Designing a minibinder against serine O-acetyltransferase

The target is serine O-acetyltransferase from Enterocloster clostridioformis.

Target sequence: MKFEKVFHKGREHFLKNHKIRSKIYSLFCRMFFHCDIPFKTDIDKSVYFCHDAFGVVINPNARIMGGGGVIQNGVLIGEIDDSHRAPIIKEGAFIGARAIILGPVVVGKNSKIGAGSVVLQDVPDGCTAVGNPARIIYK

Starting binder sequence: GFSEDDLKDAQAVFVAVAEEPDEDGNPGALIYIDKDGDLIEFNAKTKEEAEKMKEAARKFKEQ

The two are predicted to dock like this:
């Protein structure tokens, strides 16, 4: 049983306004996978969550686009202050374990975020961001 | 249909029953993890079925 299968089934119920089923799937994800990822969050079905999303927290306003992107365990994707804008993760991005991505930033296509990095600025397509605060390694 | 026997080999069970049915008119639902690790979903069509599911889940937790 994989996190992605359960999450996207729960999100299907959420989008169809199946409130009771959506609630059960939400509780299951939190209790069984130990993550906090709202079904409101726009996450493409092709995104892979390492370790079944253990420790992952994602703001409902985030968008995670397809193209086979990877999110490792313990990743935090969130807003900064009361902006109500959250990160956009573009296709194929690789987000390393325990990385923190905050604010209205764009993580580019096929970019790589180093494990434990704190990303507070846009990451261009194909580039690597590492460190706290993260610096861009251009390719 | 749902039966208590569906839960005999279950690894985990989750149930919700609502005072008001959802948009499909379903007052409750049950999901469980079978012996093979697959997630199985049942929807209650009536309050009686929902209470039956709730009672079955309660018995499962008492083992």
């Amino acid at each position: 049983m994989k996190f992605e299968k359960v999450f996207h089934k729960g999100r299907e119920h959420f989008l169809k306004n199946h409130k009771i089923r959506s609630k059960i799937y939400s509780l299951f994800c939190r209790m069984f996978f130990h993550c906090d990822i709202p079904f409101k969050t726009d996450i493409d079905k092709s995104v892979y969550f390492c370790h079944d999303a253990f420790g992952v927290v994602i703001n409902p306003n985030a968008r995670i686009m397809g193209g086979g992107g990877v999110i490792q365990n313990g990743v935090l994707i969130g807003e900064i202050d009361d902006s109500h804008r959250a990160p956009i993760i573009k296709e194929g991005a690789f987000i390393g374990a325990r990385a923190i991505i905050l604010g209205p930033v764009v993580v580019g296509k096929n970019s790589k975020i180093g494990a434990g990095s704190v990303v507070l600025q846009d990451v261009p397509d194909g580039c690597t961001a590492v460190g706290n605060p993260a610096r861009i390694i251009y390719k | 249909g749902f039966s208590e026997d569906d839960l005999k080999d279950a690894q985990a069970v989750f149930v919700a029953v609502a005072e008001e049915p959802d948009e499909d008119g379903n007052p409750g639902a049950l999901i469980y993890i079978d012996k093979d690790g697959d997630l199985i979903e049942f929807n209650a069509k009536t309050k009686e079925e929902a209470e039956k599911m709730k009672e079955a889940a309660r018995k499962f937790k008492e083992q």

All structures and binding effects described here come from computation rather than measurement.

The first design makes the substitution L39K in the binder's third strand. The starting binder, our initial reference, has no dependable modelled position on the target, so L39 has no assignable contacts. L39K is predicted to impair binding. The variant cannot be placed reliably either, leaving no contacts to explain the difference, and leucine stays.

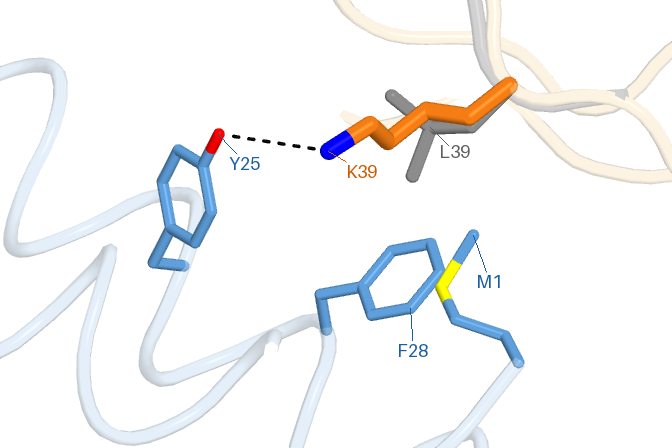
L39K near target M1, Y25 and F28, with the old binder laid onto the new pose, the old side chain in gray, the new one in orange and target residues in blue. Here and below, any dashes link polar atoms that lie close in one sampled model; a bond that most other predictions lack is treated as absent in the text.

Next comes I31L, in the second strand, where the isoleucine likewise has no known partners. Predicted affinity for the target improves. The binder now takes up a defined position, with L31 against the target's helical residues I24 and Y25. Leucine is as large as isoleucine but branches farther from the backbone, a shape that may suit this nonpolar patch better. This design becomes the reference.

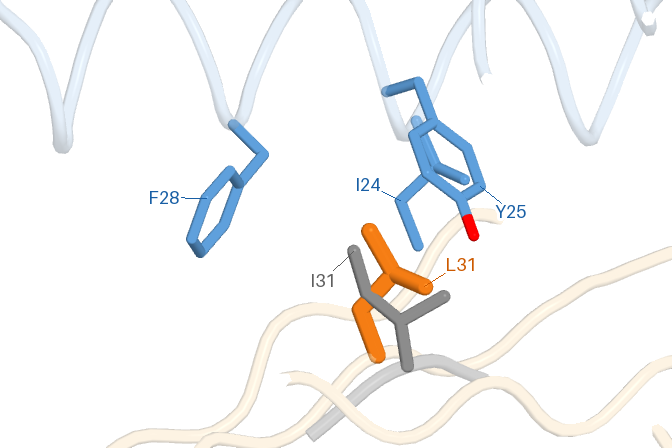
I31L with target I24, Y25 and F28.

A16I enlarges a first-strand alanine that rests against target I24. Its computed effect on binding is unfavorable. The binder no longer docks convincingly, perhaps because a branched side chain is hard to accommodate among its present neighbors. The reference is unchanged.

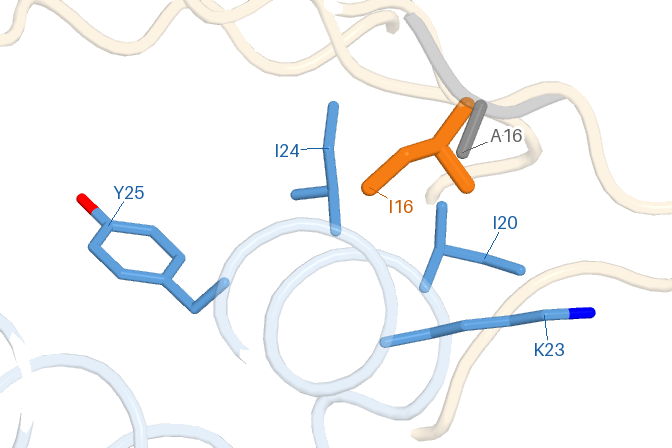
A16I near target I20, K23, I24 and Y25, with the variant laid onto the earlier design's pose.

Binder E41, in the third strand, forms a salt bridge with target K9, hydrogen bonds to target H13 and Y25, and lies against the Y25 ring. E41A is expected to impair binding severely. No reliable arrangement of the complex remains. Alanine has neither the charge nor the reach to engage these polar side chains, which likely explains the loss. Glutamate is retained.

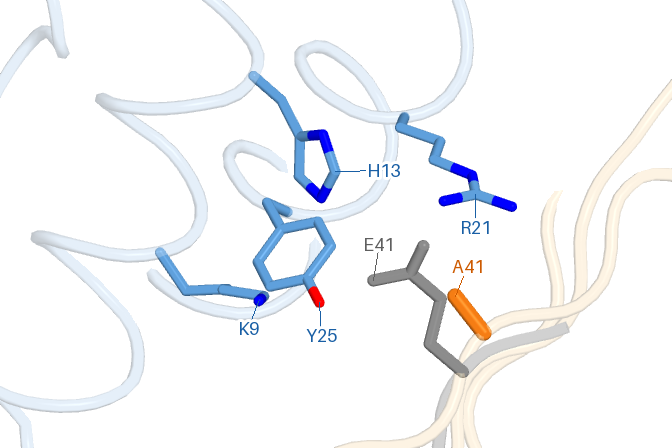
E41A with target K9, H13, R21 and Y25.

L31M puts an unbranched side chain in place of the binder leucine that touches target I24 and Y25. Predicted affinity worsens sharply, and the binder's placement becomes uncertain. Methionine is also nonpolar, but it is longer and more flexible, so this site appears to select for shape as well as hydrophobicity. The substitution is dropped.

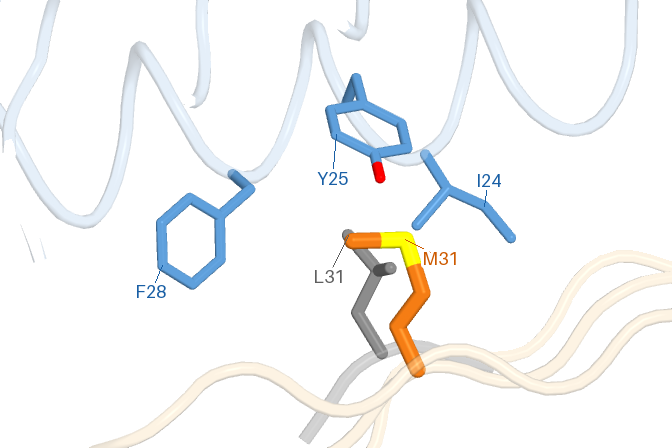
L31M with target I24, Y25 and F28.

L31F presents an aromatic ring to the same two target residues, I24 and Y25. The prediction for binding is unfavorable, and again no clear binding mode emerges. A broad, rigid ring may fit poorly where leucine's compact fork sits. The reference keeps L31.

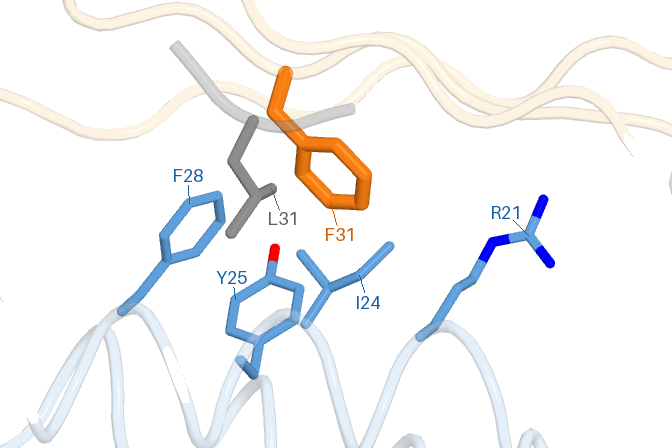
L31F with target R21, I24, Y25 and F28.

P27V/N43S alters two binder strands at once. P27, in the second, only grazes target I20, while N43, in the third, lies against target R21. The pair is predicted to improve binding. V27 still only grazes I20, and S43 makes little contact with R21. Elsewhere, target I20 trades binder A18 and D22 for A16 and A29, and binder D24 rests against target H18 instead of hydrogen bonding to it. Valine favors strands more than proline does and might help the binder settle, but the two effects cannot be separated. Both substitutions enter the reference.

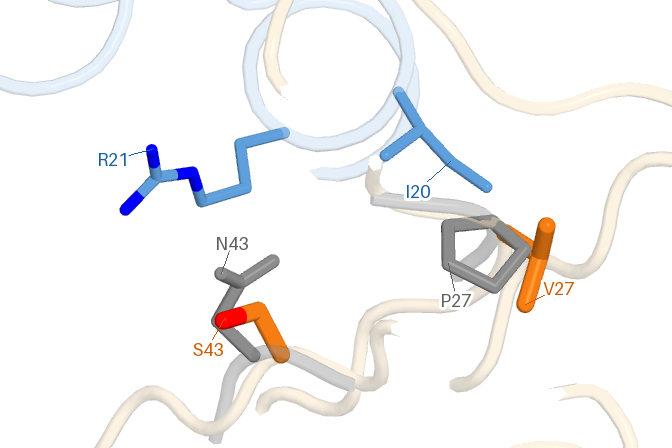
P27V/N43S with target I20 and R21.

N26Y changes a binder loop residue that just brushes target I20 and R21. Modelled affinity improves. Y26 lies against R21, as binder S43 now does too, although binder E41 loses a salt bridge to that arginine and binder D24 no longer rests against target H18. An aromatic ring offers a broad surface for arginine's long chain and flat charged group, which plausibly outweighs the losses. Y26 is carried forward.

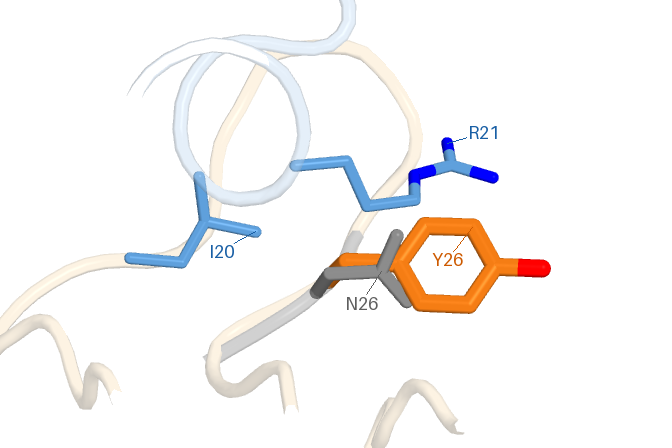
N26Y with target I20 and R21.

The next design is E23D/A29R/L31F. In the reference, binder loop residue E23 hydrogen bonds to target N17, binder A29 sits against target R21 and I24, and binder L31 now touches target I24, Y25 and F28. The computed effect on binding is strongly unfavorable, with no trustworthy placement. L31F has already fared poorly alone, but the others could contribute: aspartate has a shorter reach, and arginine brings bulk and a like charge near R21. None is kept.

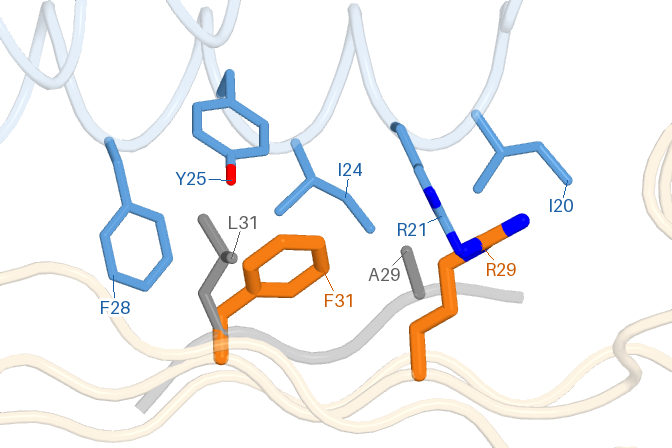
The A29R and L31F substitutions with target I20, R21, I24, Y25 and F28.

L30M replaces a second-strand residue that has only glancing contact with target I24. It is expected to make no real difference to binding. M30 has no persistent target partner. Neighboring side chains in a strand point in opposite directions, so position 30 presumably faces away from the surface that binder L31 engages. The reference stands.

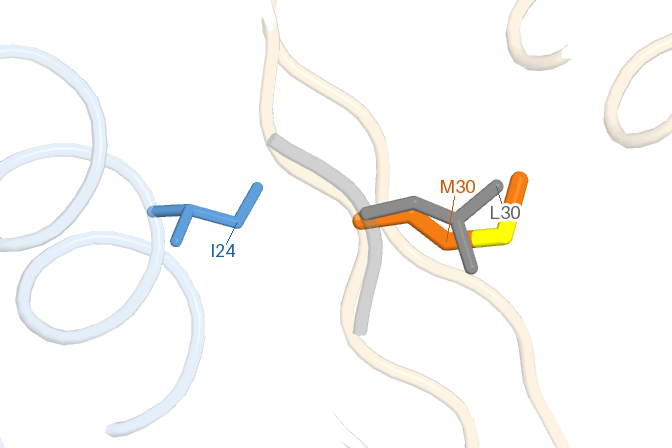
L30M with target I24.

S43W exchanges the small binder serine beside target R21 for the largest aromatic side chain. Predicted affinity falls steeply, and the model no longer settles on a position for the binder. With the surrounding residues as they are, the ring may be unable to find a comfortable fit. Serine remains in the reference.

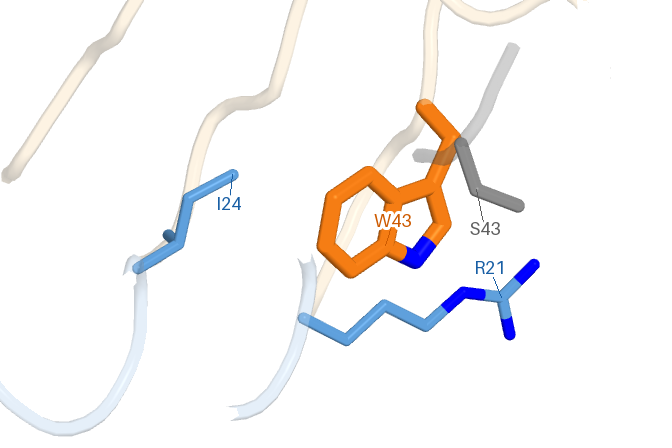
S43W with target R21 and I24.

Q11K adds a positive charge to the first strand, where the glutamine has no lasting contact with the target. The predicted effect on binding is neutral. Lysine finds no partner either, as one would expect for a position outside the interface, and the substitution is not adopted.

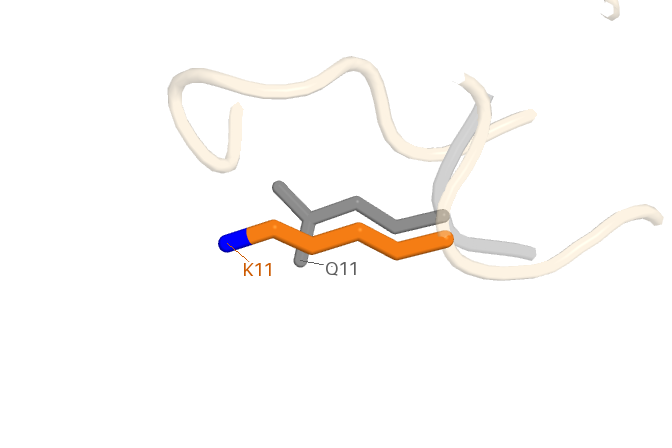
Q11K, with no target residue close enough to be drawn.

L31E places a carboxylate where the binder's leucine meets target I24, Y25 and F28. It is predicted to weaken binding greatly, and the complex loses its defined geometry. Burying a charge against these largely nonpolar side chains would cost it its surrounding water with little in return. Leucine is kept, having also outperformed isoleucine, methionine and phenylalanine.

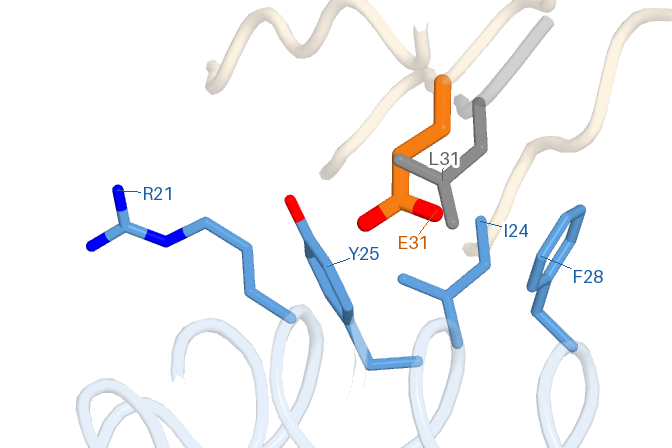
L31E with target R21, I24, Y25 and F28.

E41H replaces the binder glutamate, which in the current reference hydrogen bonds to target H13 and Y25 and leans on Y25. Computed affinity is much worse, and the binder cannot be positioned with confidence. Histidine can form hydrogen bonds, but it is usually uncharged and differs in shape. Taken with the alanine result, this suggests that the site favors a carboxylate on a flexible arm. E41 stays.

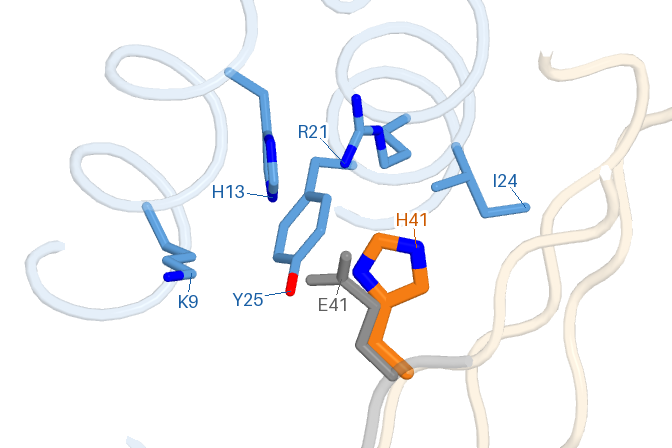
E41H with target K9, H13, R21, I24 and Y25.

A16I/I33V/S43W changes one residue in each of the three binder strands. A16 touches target I20 and I24, I33 touches target M1, F28 and F32, and S43 touches target R21. The prediction for binding is favorable. I16 now lies against target K23, I24 and L27, W43 spans target R21, I24 and Y25, and the smaller V33 keeps all of isoleucine's partners. Binder F14 gains target L27, and binder A18 and D22 regain target I20. In exchange, binder D22 loses a hydrogen bond to the backbone of target K19, and binder E41 loses its hydrogen bond to target H13 and its packing against target Y25.

A16I and S43W were each predicted to be harmful alone, the former in an earlier reference, so their effects seem to depend on context. Trimming position 33 may let the sheet shift to accommodate both larger side chains, but no design isolates that change. All three join the reference.

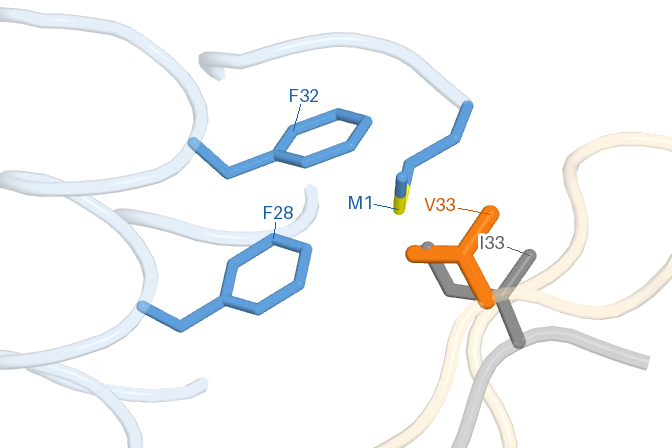
The I33V substitution with target M1, F28 and F32.

E23A/L30I/L39V follows. Binder E23 touches and hydrogen bonds to target N17, binder L30 skims target I24, and binder L39 nestles among target M1, V6, Y25 and F28. The combination is expected to impair binding severely. A23 loses the hydrogen bond and scarcely reaches N17, I30 remains marginal, and V39 keeps only M1 and F28. Binder E41 also loses the salt bridge that it makes with target K9 in the reference. The shorter side chains at 23 and 39 are both plausible causes, and the design is set aside.

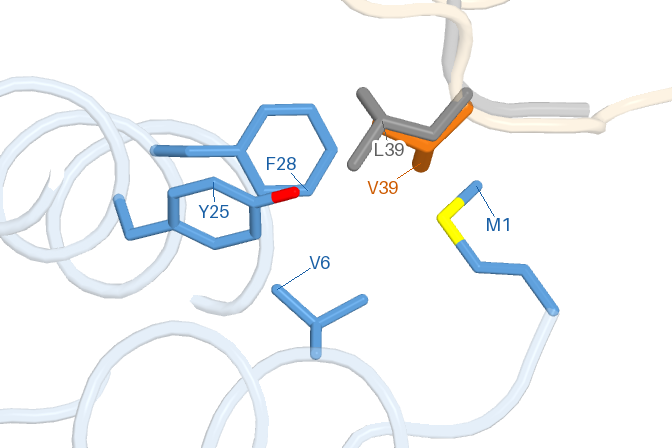
The L39V substitution with target M1, V6, Y25 and F28.

D22G/L39V pairs the same shortening of binder L39, which contacts target M1, V6, Y25 and F28, with removal of a binder loop side chain that rests on target I20. Predicted affinity drops sharply, and no dependable complex is found. Glycine may loosen the loop, while valine may underfill the nonpolar site. Two poor results involving L39V cast suspicion on it, although it is never tested alone. The reference keeps D22 and L39.

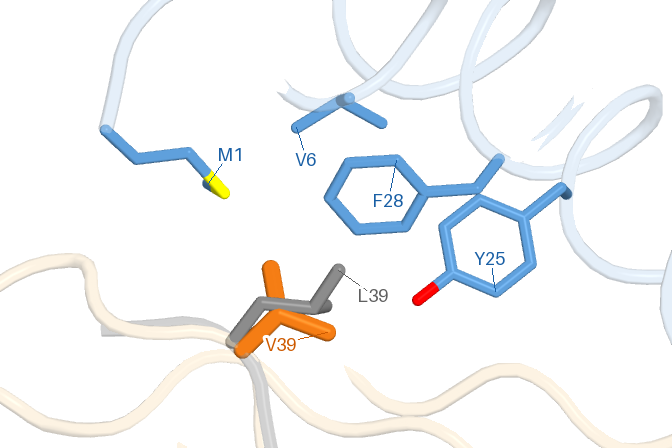
The L39V substitution near target M1, V6, Y25 and F28, with the variant laid onto the earlier design's pose.

F42V shrinks a third-strand residue that lies between binder E41 and W43 but has no sustained target contact. The computed effect on binding is favorable. V42 does not engage the target either. Binder F14 gains target F32 and loses target I24, binder A18 leaves target I20, and binder D24 rests against target H18 in place of a hydrogen bond. These shifts do not clearly explain the gain, which may arise indirectly from packing within the binder. The substitution is kept.

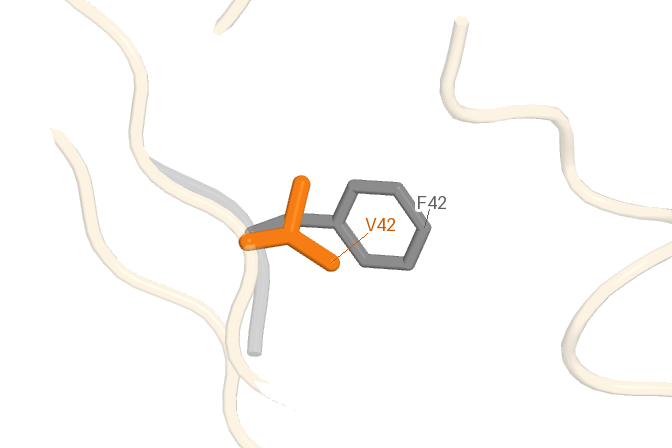
F42V, with no target residue close enough to be drawn.

This design is the best overall. It carries A16I/N26Y/P27V/I31L/I33V/F42V/N43W relative to the start, is predicted to bind far better, and has a confidently modelled interface.

Final binder sequence: GFSEDDLKDAQAVFVIVAEEPDEDGYVGALLYVDKDGDLIEVWAKTKEEAEKMKEAARKFKEQ

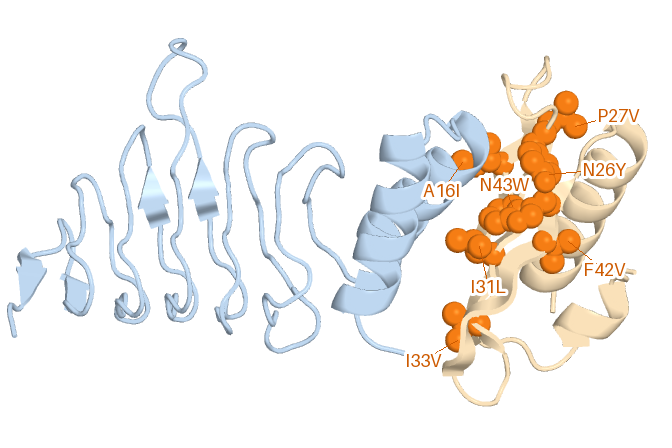
The final complex, with the target in pale blue, the binder in pale orange and the side chains that differ from the start as orange spheres.

For this target, the predictions favor a sheet that lays well-fitted nonpolar side chains across the helical surface formed by target I24, Y25, L27, F28, M31 and F32. Binder position 31 prefers leucine, against target I24, Y25 and F28, and leucine at binder position 39 extends the patch to target M1 and V6. Binder A12, F14, A29 and V33 complete the nonpolar face, while I16 and W43 are favored only in the combination that includes V33.

Around this core, the predictions favor glutamate at binder position 41, pairing with target K9 and hydrogen bonding to target Y25. Aromatic rings at binder positions 26 and 43 meet target R21. The acidic binder loop also takes part: D22 hydrogen bonds to the backbone of target I20, E23 hydrogen bonds to target N17, and D24 forms a salt bridge with target R21.

The models argue against charge, an aromatic ring or a different aliphatic shape at binder position 31, and against losing the carboxylate at 41. With less certainty, they discourage shortening 39 or stripping the side chains from 22 and 23. The single substitutions at 11 and 30 matter little, while the one at 42 suggests that a residue away from the target can still influence the fit.